User: My target is a bacterial N-acetyltransferase: MIAPDLTPPAPITVGLELSNFDSGEFSLNEWLKRRAFKNHAAGASRCFVVCAGTEVIGYYSLSAGAVSHEAAPKAMRRNMPDPLPVLLLGRLAVDKRHHNRGIGQAILRDAMLRAVNVSGDAGVFALLVHALSDPAKQFYLSRGFVESPLQPMTLIMTLETVRSILAEPD

My starting nanobody is: EVKLVESGGGLVQPGGSLRLSCAASGFDFIYYNFGWYRQTPGKQRDLVADITFLLVKNYGDSVKGRFTISRDNTKNTVYLQMNSLKPEDTAVYYCAAKRHDGPEYEYWGQGTQVTVSS

In silico complex, binder last:
Amino acid sequence: MIAPDLTPPAPITVGLELSNFDSGEFSLNEWLKRRAFKNHAAGASRCFVVCAGTEVIGYYSLSAGAVSHEAAPKAMRRNMPDPLPVLLLGRLAVDKRHHNRGIGQAILRDAMLRAVNVSGDAGVFALLVHALSDPAKQFYLSRGFVESPLQPMTLIMTLETVRSILAEPD
Amino acid sequence: EVKLVESGGGLVQPGGSLRLSCAASGFDFIYYNFGWYRQTPGKQRDLVADITFLLVKNYGDSVKGRFTISRDNTKNTVYLQMNSLKPEDTAVYYCAAKRHDGPEYEYWGQGTQVTVSS
Repeated sequence: MIAPDLTPPAPITVGLELSNFDSGEFSLNEWLKRRAFKNHAAGASRCFVVCAGTEVIGYYSLSAGAVSHEAAPKAMRRNMPDPLPVLLLGRLAVDKRHHNRGIGQAILRDAMLRAVNVSGDAGVFALLVHALSDPAKQFYLSRGFVESPLQPMTLIMTLETVRSILAEPD
Repeated sequence: EVKLVESGGGLVQPGGSLRLSCAASGFDFIYYNFGWYRQTPGKQRDLVADITFLLVKNYGDSVKGRFTISRDNTKNTVYLQMNSLKPEDTAVYYCAAKRHDGPEYEYWGQGTQVTVSS
């Protein structure tokens, strides 16, 4: 899944090299450098990193959240509580030097596996992502996410769909 | 530069209504949660209402059923519709913003005065 020269996604720790990280998105670079460890340690948002040695070259963040029936696709809200419990994949980024190596897809798969694991012990109905660009949006749409009705750059995938995707052989 | 600018405050009779607006700029509005807080002199700020970026709404007990929070993502504006106002609602009302996955509110407006008296 992740290339052999890279570590698999793991929780962020002290002592990692962050300063050269450049995903091409300023906000994703700055959050990793300035906020990620603090937010992780405080429990506000968990951060998982992929490293070449001690240098972070990819990451994603997860947090707990909820979506109102008003903001959810109609098919997802039937016979479900309001609000719907979700996991927020708030950020996913790969360093430009490592683009086109399938790392983004591998990181997303790790987040999906982790979401399923959490759902075994807590109520989680769906995984949400935020797309910061149209190319990012198309990446998620092609992988089973759908638009939220009121925020077209916020995309949702039910855990049922996540499990279906993860069950496919490859 | 981040700005939160409240408006719509003023003097109103008991039983009356006001609509507060919070105009936001300098950040990606659609990814932020917003809250309205109020403060009387010598007291801590109290939560009046909040709304998440995914439209989950919460209200303080004393305003539930009378106040409605909403947001318009096309105008980068958060609203507080205040109905059936009481003298106890007299306070400075503040708009606050935090990114949805942040631990605390990062940005606060300057406040707008609401006074409910005959």

How does it sit on the target?

Reply: All structures and binding effects here come from computation, not measurement. Numbering is sequential along each chain, and residues are the nanobody's unless marked as the target's.

In CDR1, Tyr31 rests against target His130 and Leu132. In CDR2, Phe53 meets target Leu88 and His130, while Leu54 lies against target Val67 and Leu128 and pairs backbones with target Ser68. Leu55 and Val56 extend that patch. In CDR3, His100 hydrogen-bonds to target His130, Arg99 lies near target Arg91, and Asp101 and Glu106 form salt bridges with target Arg91 and Arg35, respectively. The best design so far serves as the reference.

User: Which way does F53H move binding?

Reply: Predicted binding improves, making this the reference. Histidine keeps the contact with target Leu88 and the backbone bond to target Gln151, and now hydrogen-bonds to target His130. A polar ring seems to suit this partly polar spot.

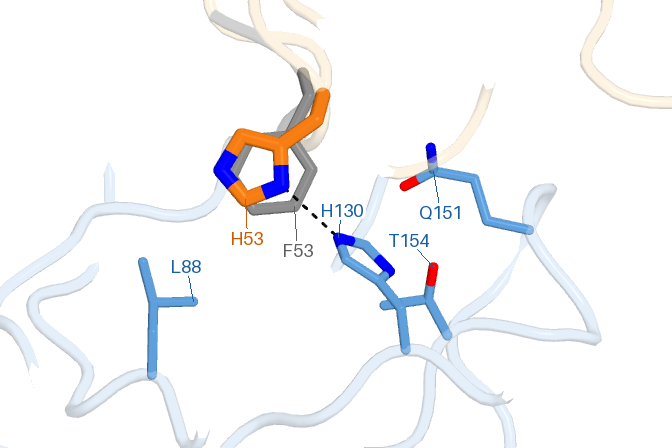
F53H beside target Leu88, His130 and Gln151, with the old side chain gray, the new one orange and target residues blue. Dashes in these pictures mark polar contacts in a single prediction; the discussion ignores those that don't recur across predictions.

User: Where does D28G/Y31N land relative to the reference?

Reply: On par in the predictions, so the reference stays. Both CDR1 positions largely let go of target Leu132, while Asn31 still meets target His130. That leucine contact appears dispensable here.

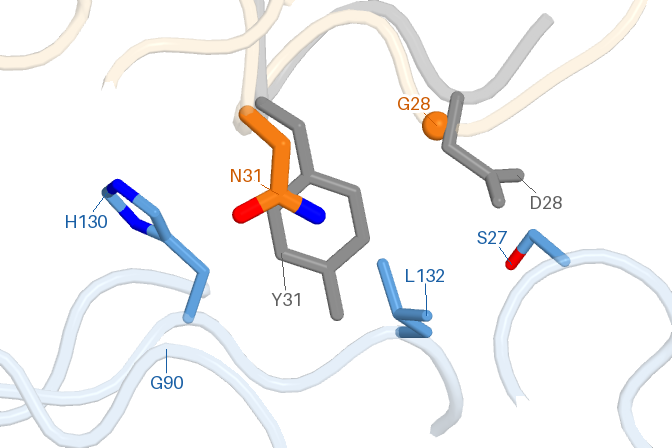
D28G/Y31N beside target Ser27, His130 and Leu132.

User: Does I30L hold onto the target as well?

Reply: Yes, just as well by prediction, though it isn't kept. Leucine stays against target His130 and trades contact with target Met153 for a backbone hydrogen bond to that histidine, apparently an even exchange.

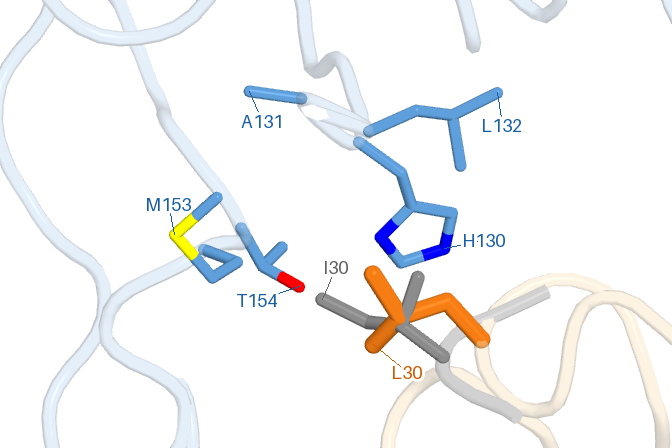
I30L beside target His130 and Met153.

User: Would ordering H53P give me a better binder?

Reply: No, a worse one is expected. Proline keeps the backbone bond to target Gln151 but loses the contact with target Leu88 and the hydrogen bond to target His130. New contacts elsewhere apparently fail to compensate.

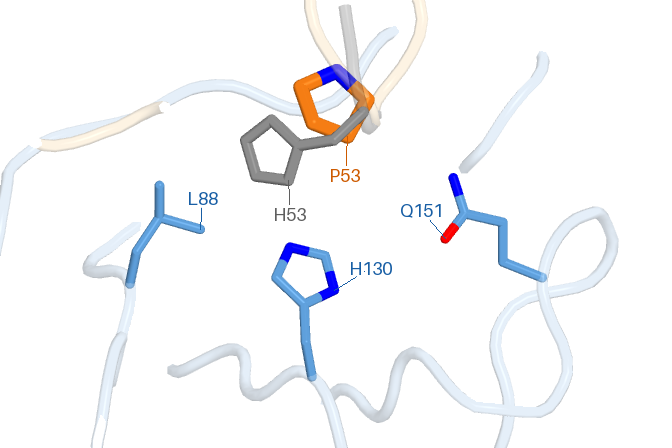
H53P beside target Leu88, His130 and Gln151.

User: Does T52S/H100Y shift binding either way?

Reply: No shift is predicted, so neither mutation is kept. Position 52 makes no lasting target contact with either side chain. Tyr100 reaches target Leu88, Gly90 and His130, where histidine only grazes the leucine, but Asp28 and Ile30 lose contacts, perhaps cancelling the gain.

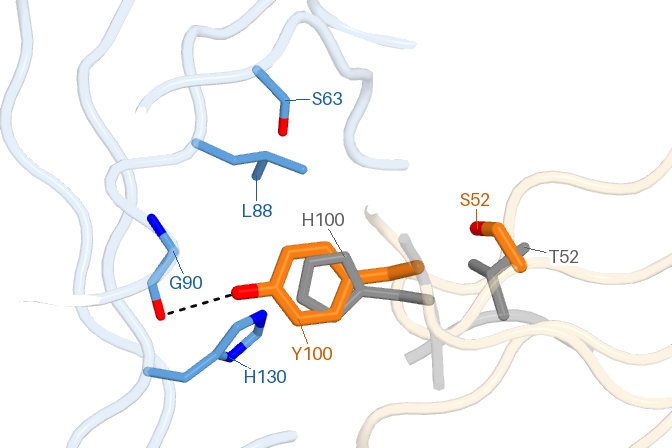
T52S/H100Y beside target Leu88, Gly90 and His130.

User: Where does L54F rank?

Reply: Far below the reference in the predictions. Leu54 fits against target Ala66, Val67 and Leu128, a hydrophobic patch on the strands. The variant has no reliable pose, so I can only infer that the ring is too bulky.

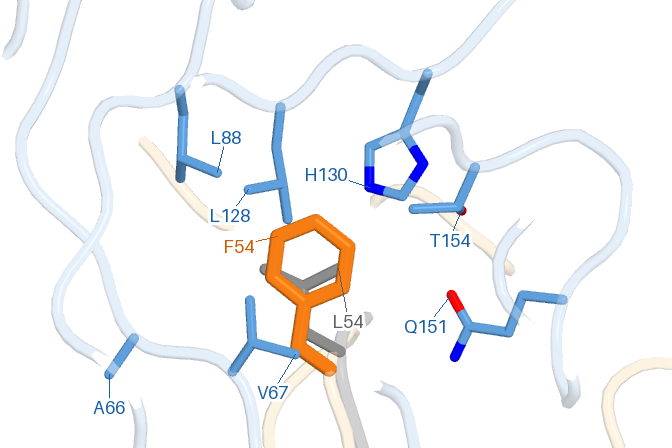
L54F beside target Ala66, Val67 and Leu128.

User: Does D28M hold on as well as the reference?

Reply: No, its predicted hold is far weaker. Asp28 touches target Leu132, and with methionine no convincing placement emerges. Since glycine is tolerated in D28G/Y31N, losing that contact doesn't explain the drop.

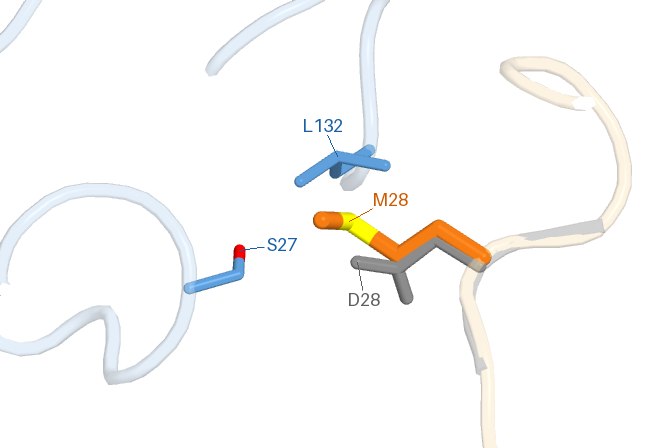
D28M laid onto the reference pose, beside target Ser27 and Leu132.

User: Would Y31K be a better binder to order?

Reply: No, it is predicted to be worse. Lysine touches target His130 and Leu132 just as tyrosine does, so the contacts give no reason. Its positive charge may be unwelcome near target Arg91.

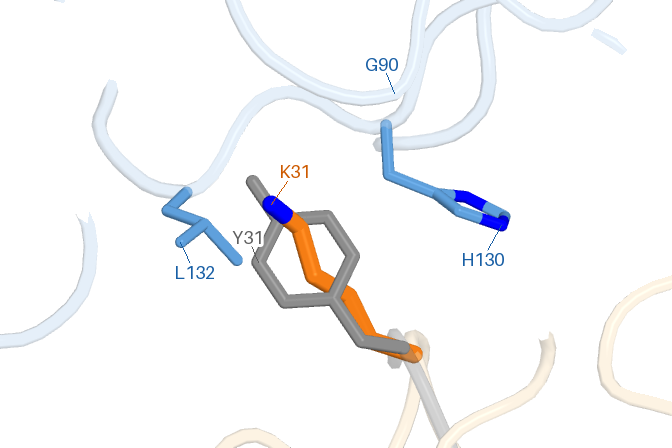
Y31K beside target Gly90, His130 and Leu132.

User: In which direction does Y31L/L55N take binding?

Reply: Upward, as computed, and it becomes the reference. Leu31 keeps the contacts with target His130 and Leu132. Position 55 swaps packing against target Glu70, Ala71, Leu150 and Gln151 for side-chain hydrogen bonds to target Ser68 and Glu70. An amide plausibly suits that polar loop, but this comparison can't credit either mutation alone.

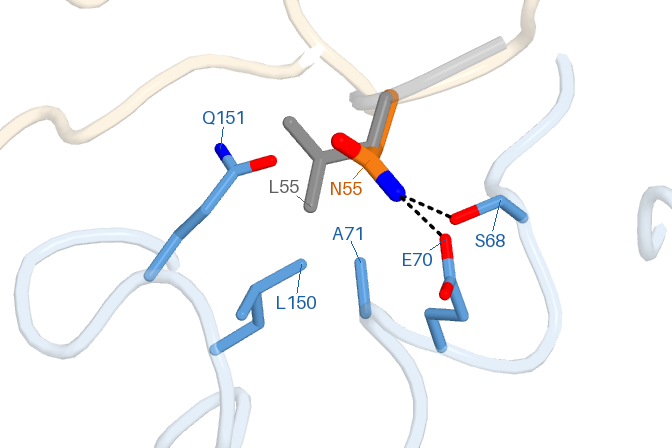
L55N beside target Ser68, Glu70 and Leu150.

User: Where does H53P/N55E fall against this reference?

Reply: Far below it, by prediction. Proline again gives up target Leu88 and His130, Glu55 loses the hydrogen bonds to target Ser68 and Glu70, and Lys57 loses its salt bridge to that glutamate. Repulsion between the acids may add to proline's cost.

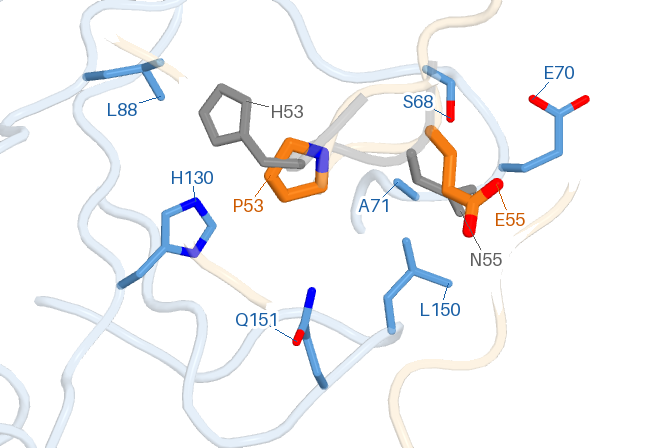
H53P/N55E beside target Ser68, Glu70, Leu88 and His130.

User: Does I30S/L31W keep as good a grip?

Reply: No, the modelled grip is weaker. Ser30 loses target Met153, while the tryptophan leaves target Leu132 for target Gly90 and Val129. The Lys57 salt bridge also goes. Either the smaller residue or the bulkier one could be responsible.

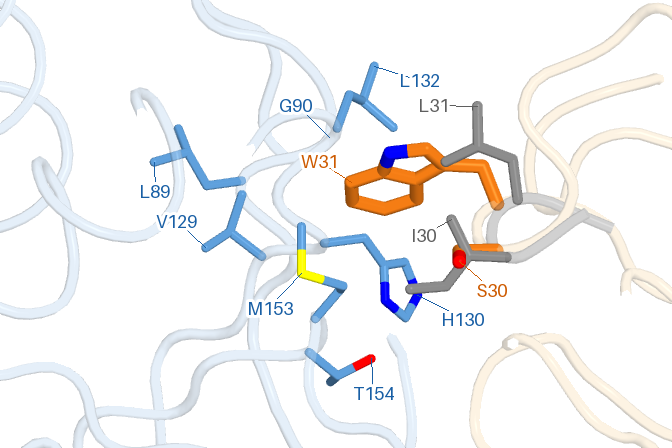
I30S/L31W beside target Gly90, Val129, Leu132 and Met153.

User: Would ordering D28I/K57R get me a better binder?

Reply: No, a far worse one is predicted. In the reference, Asp28 touches target Leu132 and Lys57 pairs with target Glu70; the variant has no dependable pose. It echoes D28M, another hydrophobic replacement, but K57R may contribute.

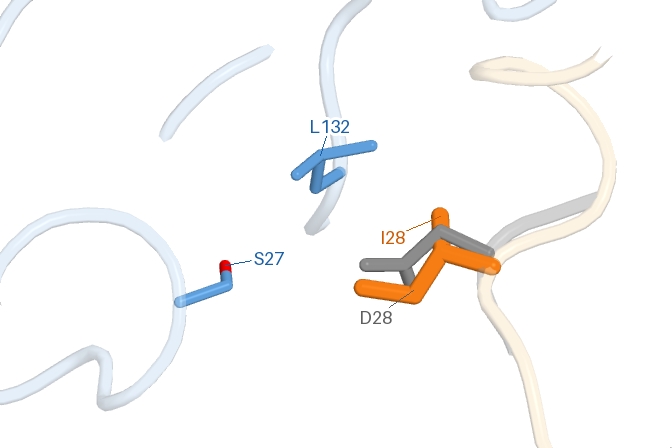
D28I laid onto the reference pose, beside target Ser27 and Leu132.

User: How does binding change with I30N/L54H?

Reply: Predicted binding deteriorates sharply, leaving no trustworthy pose. Polar groups replace Ile30, against target His130 and Met153, and Leu54, on its hydrophobic patch. Lost nonpolar packing is a plausible cause, at either site or both.

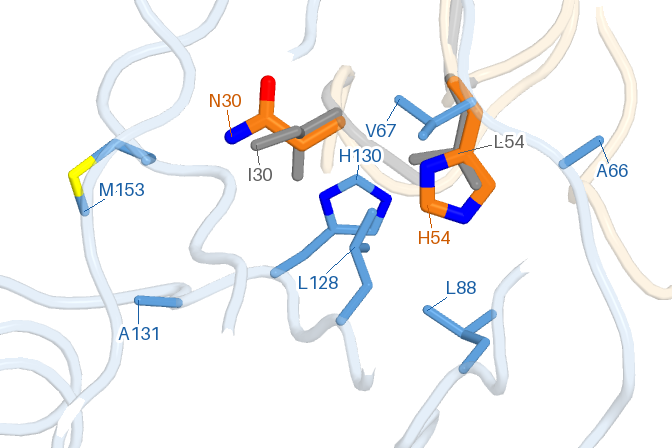
I30N/L54H laid onto the reference pose, beside target Val67, Leu128, His130 and Met153.

User: Where does H100Y land by itself?

Reply: Below the reference, as computed. Tyrosine settles against target Leu88, which histidine only brushes, so the contacts don't explain the loss. Its neutral showing alongside T52S comes from a different background.

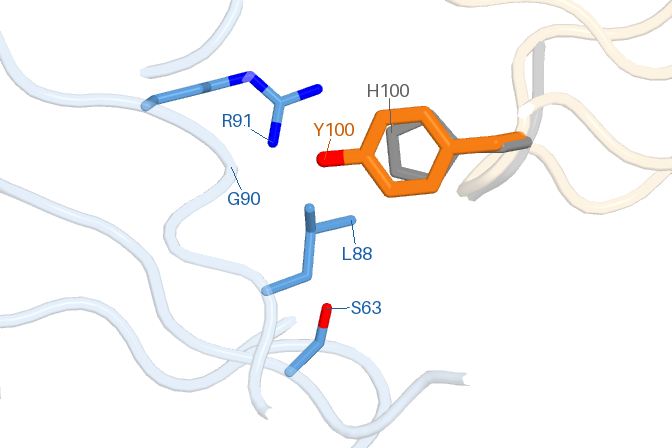
H100Y beside target Leu88, Gly90 and Arg91.

User: Does I30L/L54Y hold the target equally well?

Reply: No, far less well in the predictions, with no credible pose to inspect. I30L alone is neutral in an earlier reference, so suspicion falls on tyrosine crowding target Ala66, Val67 and Leu128, where Leu54 fits.

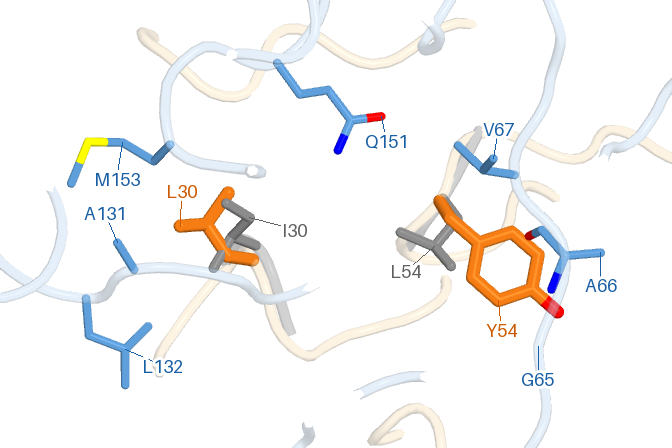
I30L/L54Y laid onto the reference pose, beside target Ala66, Val67 and Met153.

User: Is L31Y/R99D a better binder to order?

Reply: Yes, a better one is expected, and it becomes the reference. Arg99 puts a positive charge beside target Arg91, whereas Asp99 forms a salt bridge with it. Tyr31 adds contacts with target Leu28 and Arg91. Elsewhere, Asp28, Ile30 and Asp101 gain hydrogen bonds to target Ser27, His130 and Trp31, respectively. Turning repulsion into attraction probably helps, though the mutations arrive together.

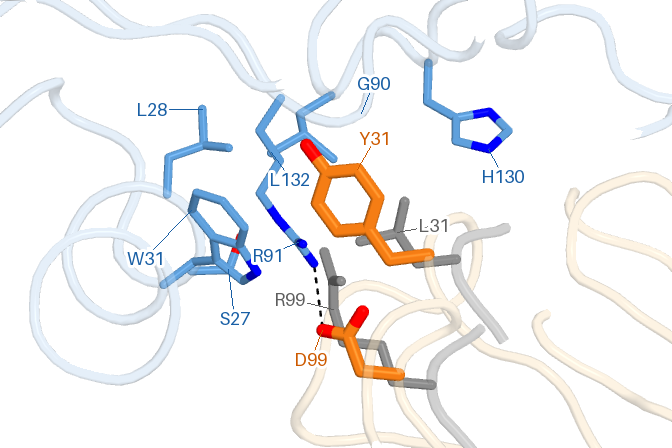
L31Y/R99D beside target Leu28, Arg91 and His130.

User: Which way does binding go with L54R?

Reply: Steeply downward, by prediction, and the variant finds no settled pose. A long, charged side chain probably can't replace leucine against target Ala66, Val67 and Leu128.

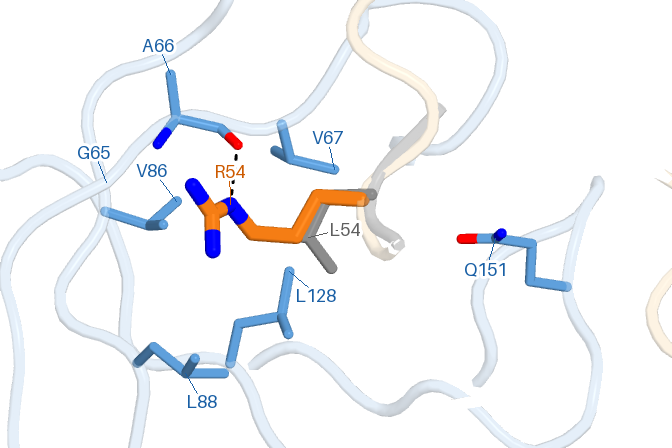
L54R beside target Ala66, Val67 and Leu128.

User: Where does N55L stand against the reference?

Reply: Level with it in the predictions, so Asn55 stays. Leucine gives up the side-chain hydrogen bonds to target Ser68 and Glu70 but regains packing against target Glu70, Ala71, Leu150 and Gln151. The two arrangements seem interchangeable here.

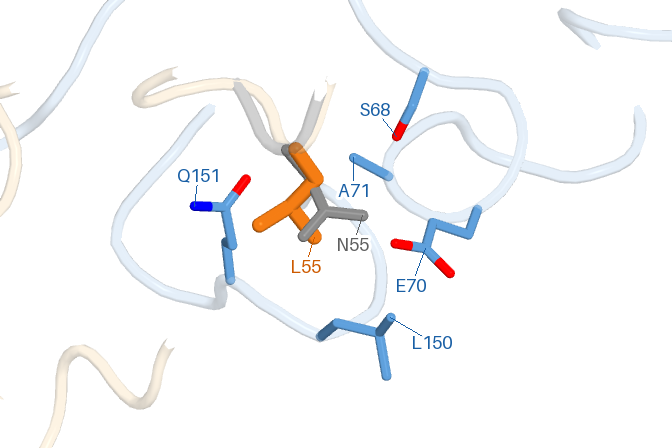
N55L beside target Ser68, Glu70, Ala71 and Leu150.

User: Which design is best overall?

Reply: The current reference, which carries F53H/L55N/R99D and is predicted to bind far better than the start: EVKLVESGGGLVQPGGSLRLSCAASGFDFIYYNFGWYRQTPGKQRDLVADITHLNVKNYGDSVKGRFTISRDNTKNTVYLQMNSLKPEDTAVYYCAAKDHDGPEYEYWGQGTQVTVSS

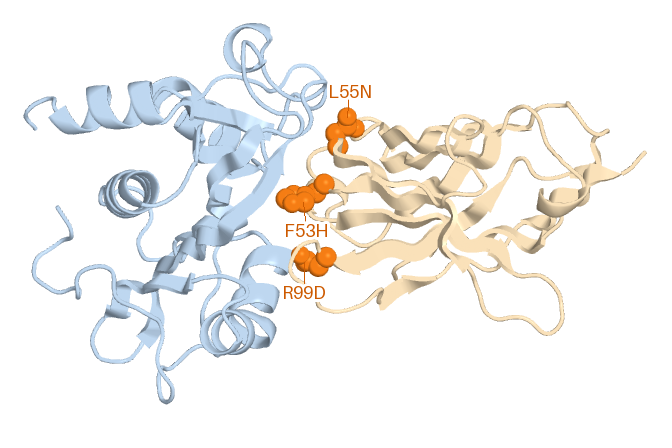
The final complex, with the target pale blue, the nanobody pale orange and side chains that differ from the start as orange spheres.

User: What does this target want from a binder?

Reply: In CDR2, the predictions favor leucine at 54 on the hydrophobic patch; every variant with an aromatic or charged residue there fares far worse. They prefer histidine at 53, which both packs and hydrogen-bonds, and accept asparagine or leucine at 55.

In CDR3, they favor aspartate at 99, facing target Arg91. The N55L variant supports this, since it differs from the F53H design only by R99D yet matches the best design.

In CDR1, they favor keeping Asp28, with isoleucine or leucine at 30 and tyrosine or leucine at 31, around target His130 and Leu132.

They disfavor proline at 53, lysine at 31, large hydrophobic residues at 28 and, less certainly, an acid at 55 beside target Glu70. Tyrosine at 100 adds contact without any predicted benefit.